# Nanobody substitutions against a DUF6292 protein

The target was a DUF6292 domain-containing protein from Pseudonocardiaceae.

Target sequence: MELEQHGPSARGLRHYVQLVREAMGLSGDSSCVQLEPPVNAYLALEGRLSSFPALDVALTWDEENGWALAVEARCCDDLLVLSYLDSGVLPPPRTVARFAAGMLEGTLHQHPEPPRFRSAGSADDLPRQLAAYA

Starting nanobody binder, numbered sequentially along the chain: QVKLEESGGGLVQAGGSLRLSCAASGRTSSLNVAGWFRQTPGKERELVAAITLSSGIAHYADSVKGRFTISRDNAKSTVYLQMNSLKPEDTAVYYCAAGSGTTFRNYWGPGTQVTVSS

Backbone model:
């Protein structure tokens, strides 16, 4: 997607990510959004995987694959994806929160292959769906 | 783009050892974390070991701690998995993966079969 920095779709994405952050009970400085294609977002988690307790954990989002849970060596710099949420590119914030909790608790299986919901160049209604969150 | 290629898989008896290699080619300077996943038949891939390429700090799943060692040789753009004291339950296709902070995507190798006979 080509998004304008102050347009309704960009505001919608920032608000959607805020709603996910709030559903997780996280602070406002735990997330960032990048509007250069492929449009993406990042959300640092406070929890740890029981199997890899020394790795930092994050949620990532991009316009092609939706949400994923990843581990990182340093914040926002290096990520290895462990699992994608197979619920479409823009699932409800509570669905994302349940996915993250399940992964941290070890109750969900890992699905590290990207679901490929869309391409960044697709002519679809994702910009309109994001604008509804504005 | 980055291409990953595994080697070193094969058939080994329980208690034996294998060393897997993962050679990276292309624009490898953007890679900062690498890992080995494994997939048993009928299950999803799971992370077994991970390494921070700059520091060499390694992390392991509980099922392989003390038996497996991940390491890297940055000059060769290669990551290794030394597998000792192998058990039949270690039988899987082993995949090398590397993460890039710019795309939130793993690069994957095609996988190498490890078979541990009793």
């Amino acid at each position: 997607m080509e998004l304008e920095q102050h347009g309704p779709s960009a505001r919608g994405l920032r608000h959607y990510v805020q709603l996910v952050r709030e559903a997780m009970g996280l602070s406002g400085d735990s997330s960032c959004v990048q509007l250069e294609p492929p449009v993406n977002a990042y959300l640092a988690l406070e929890g740890r995987l029981s199997s890899f307790p020394a790795l930092d954990v994050a949620l990532t989002w991009d316009e092609e694959n939706g949400w994923a849970l990843a581990v990182e060596a340093r914040c926002c710099d290096d990520l290895l994806v462990l699992s994608y949420l197979d619920s479409g590119v823009l699932p409800p914030p509570r669905t994302v929160a349940r996915f993250a909790a399940g992964m941290l608790e070890g109750t969900l299986h890992q699905h590290p292959e990207p679901p490929r919901f869309r391409s960044a160049g697709s002519a679809d209604d994702l910009p309109r769906q994001l604008a509804a969150y504005a | 783009q980055v291409k990953l290629e595994e080697s070193g898989g094969g058939l080994v008896q329980a208690g034996g050892s294998l060393r897997l290699s993962c050679a990276a080619s292309g624009r490898t300077s953007s890679l900062n974390v690498a890992g080995w996943f494994r997939q048993t038949p009928g299950k999803e891939r799971e992370l077994v070991a991970a390494i921070t390429l700059s520091s060499g700090i390694a992390h392991y799943a509980d099922s392989v701690k003390g038996r497996f060692t991940i390491s890297r040789d940055n000059a060769k753009s290669t990551v290794y998995l030394q597998m000792n004291s192998l058990k039949p339950e270690d039988t899987a296709v082993y995949y090398c993966a590397a993460g890039s902070g710019t795309t939130f995507r793993n690069y994957w190798g095609p996988g190498t079969q490890v078979t541990v006979s009793s």

All structures and effects on binding described here were computed predictions, not measurements.

## Trial 1: V33Q + G101N + R105Y

V33Q + G101N + R105Y was predicted to be very harmful, so the starting nanobody remained the working design. Binder Val33 had rested against target Asp78, Leu79 and Leu80, Gly101 had paired backbones with target Asp77, and Arg105 had formed a salt bridge with target Glu64. The variant could not be placed reliably, and no single substitution could be blamed.

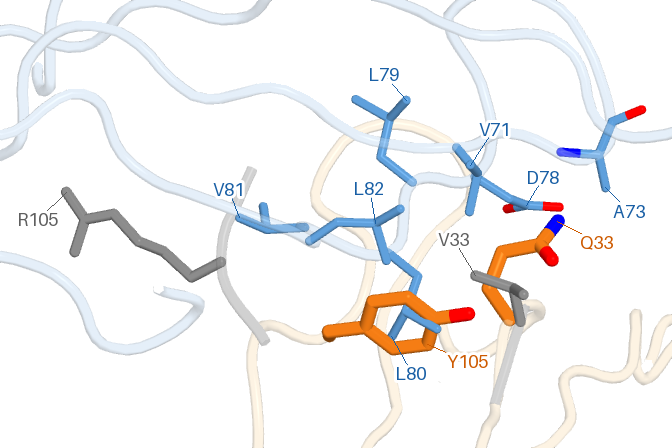
V33Q and R105Y overlaid on the earlier pose near target Asp78 to Leu82, with old side chains gray, new ones orange and target residues blue. Dashes in these pictures mark polar contacts in a single prediction; only those that persist from model to model count as bonds in the text.

## Trial 2: F104V

With F104V in CDR3, the modelled interaction got weaker, and the substitution was dropped. Binder Phe104 had lain against target Asn40, Thr60 and Leu79. Valine made a backbone hydrogen bond to target Tyr84 but lost Asn40, while binder Val33 lost target Leu79. The small side chain probably covered these strands less well.

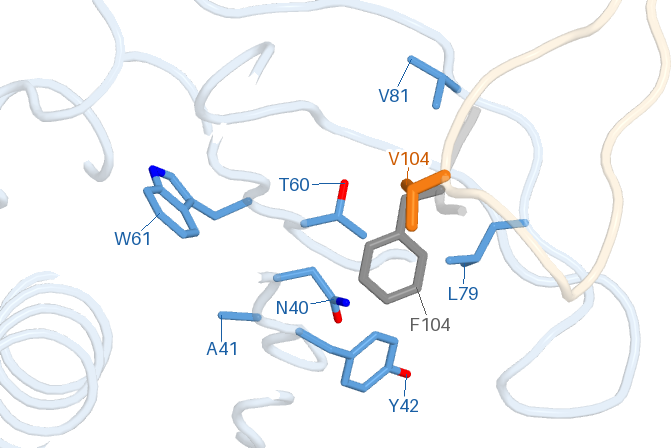
F104V beside target Asn40, Thr60 and Leu79.

## Trial 3: F104L

The predicted effect of F104L was negative, so phenylalanine stayed. Leucine touched target Asn40 and Asp62 and hydrogen-bonded through its backbone to Tyr84, but gave up Thr60 and Leu79. Hydrophobic character alone apparently could not replace the ring.

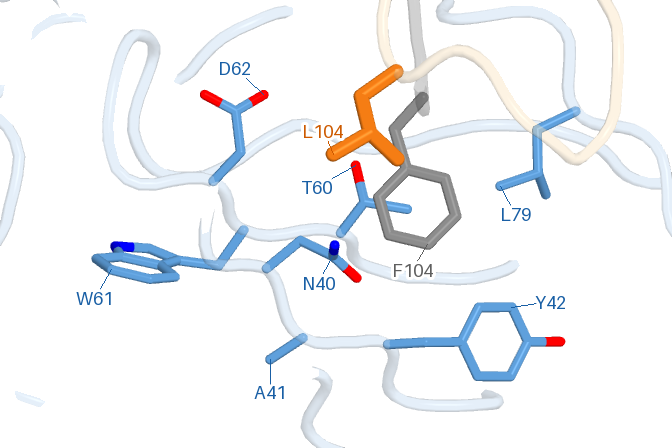
F104L among target Asn40, Thr60, Asp62 and Leu79.

## Trial 4: G101R

G101R in CDR3 was predicted to be helpful and entered the working design. The backbone hydrogen bond at this position moved from target Asp77 to Asp78. A positive side chain plausibly suited this acidic loop, although no salt bridge appeared in this model.

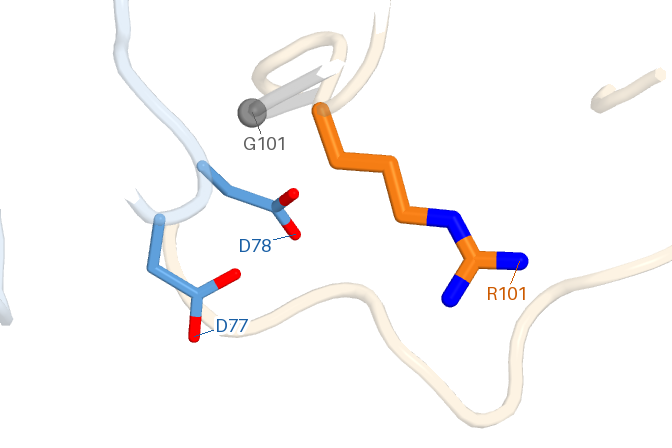
G101R next to target Asp77 and Asp78.

## Trial 5: T102G

T102G in CDR3 was predicted to destabilize the complex and was set aside. Neither threonine nor glycine touched the target consistently, so the contacts did not explain the result.

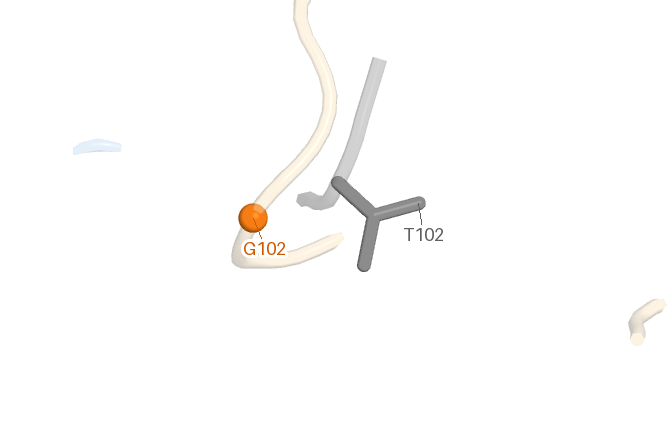
T102G, with no target residue close enough to draw.

## Trial 6: H59K

The modelled interaction got stronger with H59K in CDR2, which was kept. Histidine had contacted target Ala54 and Leu55, and lysine also reached Phe52, perhaps because its long, flexible chain fitted this hydrophobic patch better.

Elsewhere, binder Glu44 gained a hydrogen bond to target His109, and binder Asn32 exchanged a backbone hydrogen bond to target Asp78 for a bond to the Asp77 backbone. Binder Phe37 lost target Leu80 and Pro112.

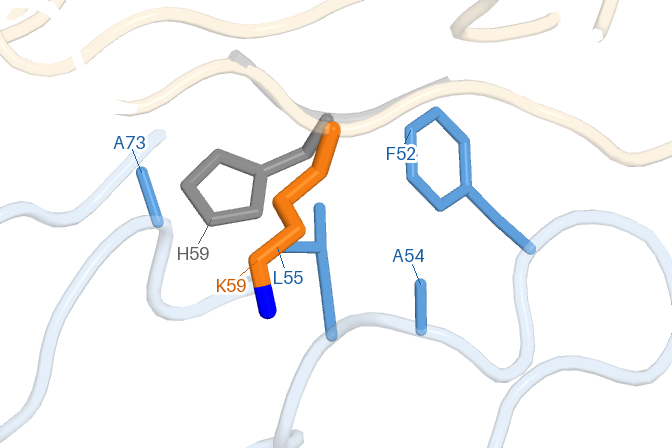
H59K near target Phe52, Ala54 and Leu55, with the old binder overlaid on the new pose.

## Trial 7: G35E

G35E in CDR1 was predicted to be highly deleterious and was discarded. Binder Gly35 had only grazed target Leu80, and the variant had no dependable binding position. There was probably little room for a larger, charged residue beside that leucine.

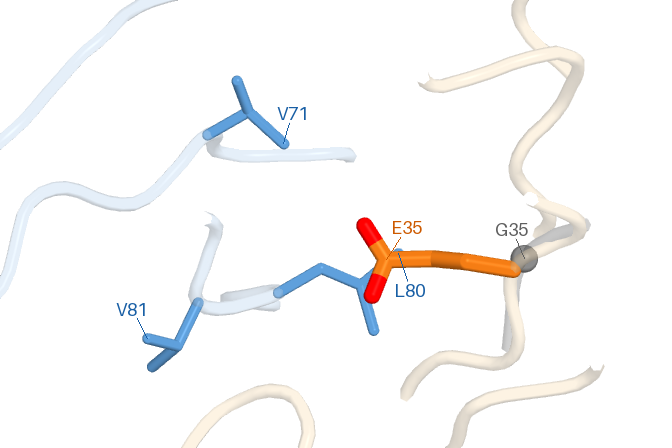
G35E overlaid on the earlier pose near target Val71, Leu80 and Val81.

## Trial 8: A34V + F104I + N106P

A34V + F104I + N106P had a strongly negative predicted effect and was not kept. Binder Ala34 in CDR1 had brushed target Leu80, and Phe104 had contacted target Asn40 and Tyr84. Binder Asn106 in CDR3 had sat against target Leu80 and Val81, hydrogen-bonding to the Val81 backbone. Proline cannot donate such a bond, but with combined changes and no trustworthy model of the complex, the cause stayed open.

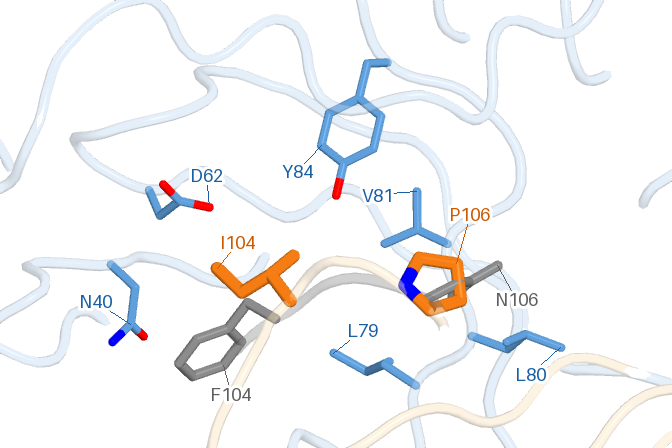
F104I and N106P near target Asn40, Leu80, Val81 and Tyr84.

## Trial 9: T102G

T102G, now made in a binder carrying Lys59, was predicted to be beneficial and was adopted. Position 102 still had no lasting target contact, but binder Phe104 gained packing against target Trp61. Glycine may have let the loop settle differently, and the contrast with trial 5 suggested that its effect depended on the rest of the binder.

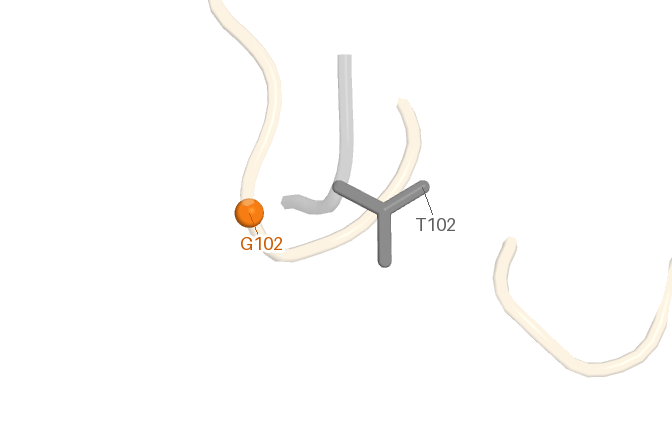
T102G, with no target residue within drawing range.

## Trial 10: F104L

Repeated in the new working design, F104L was predicted to be harmful and was again dropped. Leucine retained target Asn40, Thr60 and Tyr84 and added Asp62, but lost Trp61 and Leu79. The broader ring seemed better able to reach those hydrophobic residues.

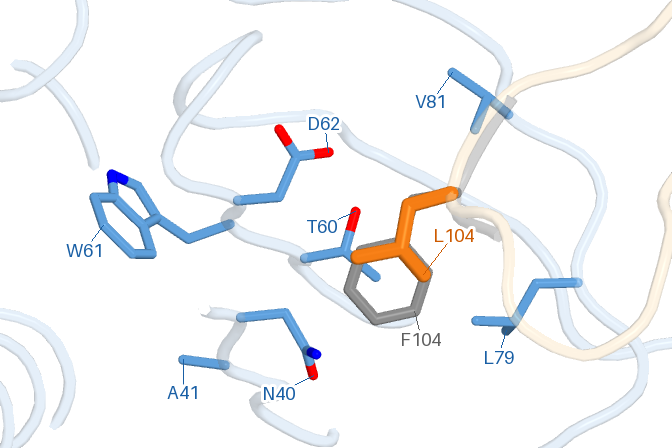
F104L among target Asn40, Thr60, Trp61, Asp62 and Leu79.

## Trial 11: N32H + F104S + N106W

N32H + F104S + N106W was predicted to destabilize the complex severely, leaving the working design unchanged. Binder Asn32 in CDR1 had hydrogen-bonded to target Asp77 and Asp78, while binder Phe104 and Asn106 had covered the target's strands. No credible arrangement emerged for the variant, and the individual effects could not be separated.

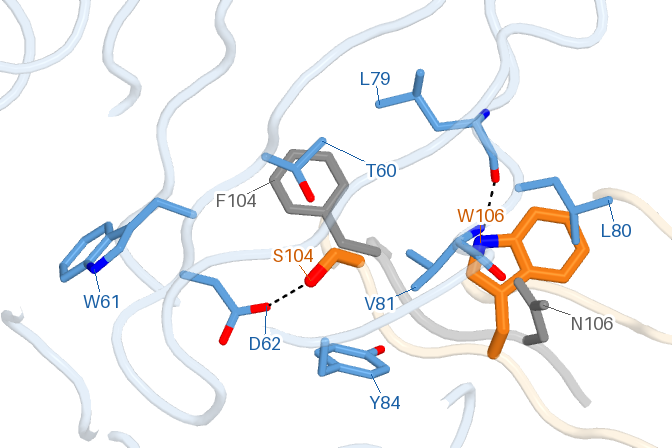
F104S and N106W near target Thr60, Trp61, Leu80 and Val81.

## Trial 12: N106F

N106F alone made the modelled interaction much weaker and was rejected. The variant's position on the target was uncertain. Phenylalanine cannot reproduce asparagine's side-chain hydrogen bond to the target Val81 backbone, and its rigid ring may have fitted poorly against that strand.

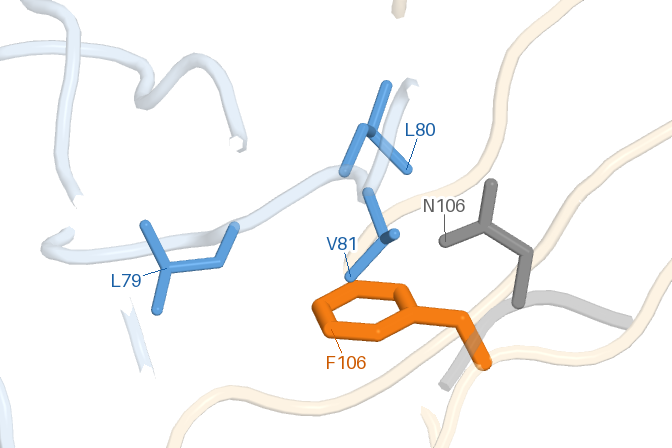
N106F beside target Leu79, Leu80 and Val81.

## Trial 13: S55D + G99A + S100R

S55D + G99A + S100R was predicted to stabilize the complex, and all were carried forward. In CDR2, binder Asp55 formed a salt bridge with target Arg74, which serine had hardly reached. In CDR3, Ala99 skimmed target Leu79 and Leu80 as glycine had, and Arg100 made a faint new contact with target Asp77.

Binder Arg101 also gained a salt bridge with target Asp78, and Val33 reached target Ala73. Binder Gly102 paired backbones with target Asp77, while binder Asn32 lost its bond there. Better charge pairing was a plausible reason for the gain, but no substitution was tested alone.

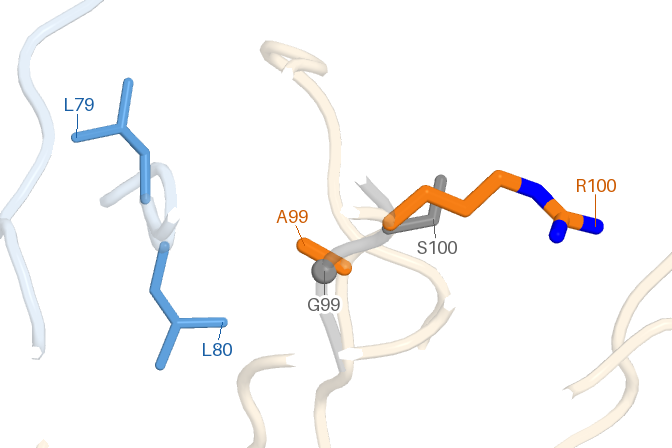
G99A and S100R near target Leu79 and Leu80.

## Trial 14: R105S

R105S in CDR3 was predicted to be neutral and was not adopted. Binder Arg105 had sat near the similarly charged target Arg116, whereas serine lightly touched target Val81 and Tyr84. Removing the possible repulsion brought no evident benefit.

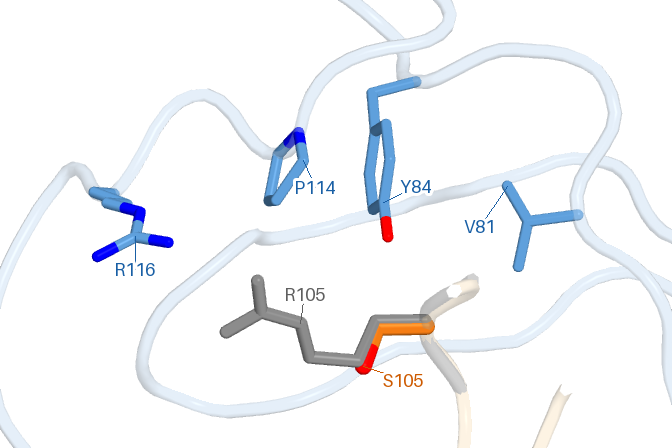
R105S near target Val81, Tyr84 and Arg116.

## Trial 15: N106H

The predicted effect of N106H was strongly negative, so asparagine stayed. Histidine still lay against target Leu80 and Val81 but lacked the hydrogen bond to the Val81 backbone. Binder Phe37, Ile57 and Asp62 lost contacts with target Leu82, Arg74 and Ser51, respectively, although binder Phe104 and Trp108 gained contacts with target Asp62 and Pro112. Accommodating the ring may have shifted the wider interface.

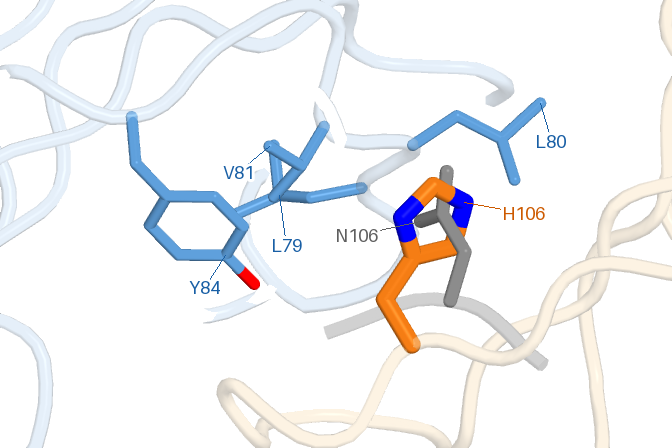
N106H beside target Leu80, Val81 and Tyr84.

## Trial 16: G102N + F104N + N106M

G102N + F104N + N106M was predicted to be harmless but offered no gain, and the working design stood. Binder Asn102 lost glycine's backbone pairing with target Asp77. Asn104 traded the ring's packing for hydrogen bonds to target Thr60, Asp62, Asn65 and Gly66. Binder Met106 stayed against target Leu80 and Val81, losing the Val81 hydrogen bond but bonding through its backbone to Tyr84. Gains and losses, including others elsewhere, may have cancelled.

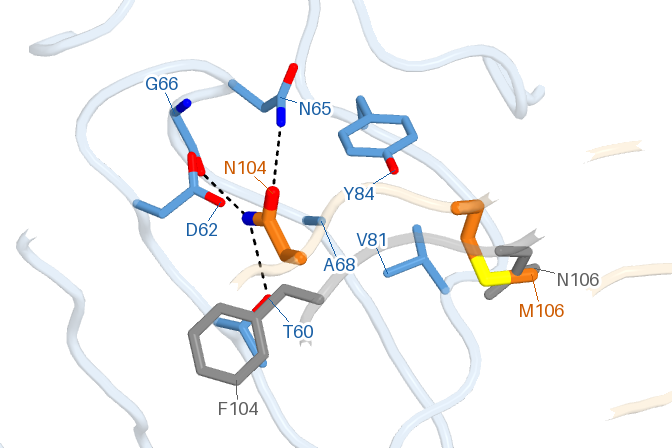
F104N and N106M near target Thr60, Asp62, Asn65, Val81 and Tyr84.

## Final design

The best design carried S55D + H59K + G99A + S100R + G101R + T102G. Its predicted interaction was far stronger than the starting nanobody's, and its interface was modelled with confidence.

Final sequence: QVKLEESGGGLVQAGGSLRLSCAASGRTSSLNVAGWFRQTPGKERELVAAITLSDGIAKYADSVKGRFTISRDNAKSTVYLQMNSLKPEDTAVYYCAAARRGTFRNYWGPGTQVTVSS

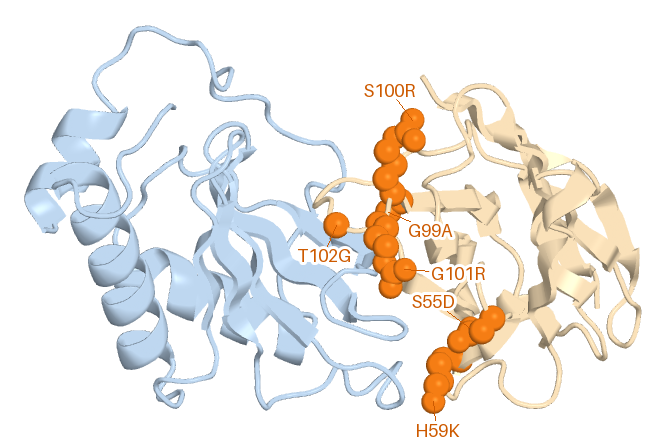
The final complex, with the target pale blue, the binder pale orange and side chains that differ from the start as orange spheres.

## What the predictions favored

On the target's strands, the predictions favored an aromatic ring at binder position 104, spanning target Asn40, Thr60, Trp61 and Leu79, and asparagine at 106, bonded to the target Val81 backbone. Neither was irreplaceable, since binder Asn104 and Met106 did about as well when combined with Asn102.

Around the target's loops, they favored complementary charges: binder Arg101 near target Asp78 and, as part of a combined change, Asp55 facing target Arg74. Binder Lys59 suited the patch of target Phe52, Ala54 and Leu55, with framework Leu47 and Ala61 also covering target Phe52. Binder Gly102 helped only once Lys59 was present, and position 105 tolerated serine.

The binder changes to avoid, by these predictions, were valine or leucine at 104, ring-bearing side chains at 106, and glutamate in place of Gly35 beside target Leu80.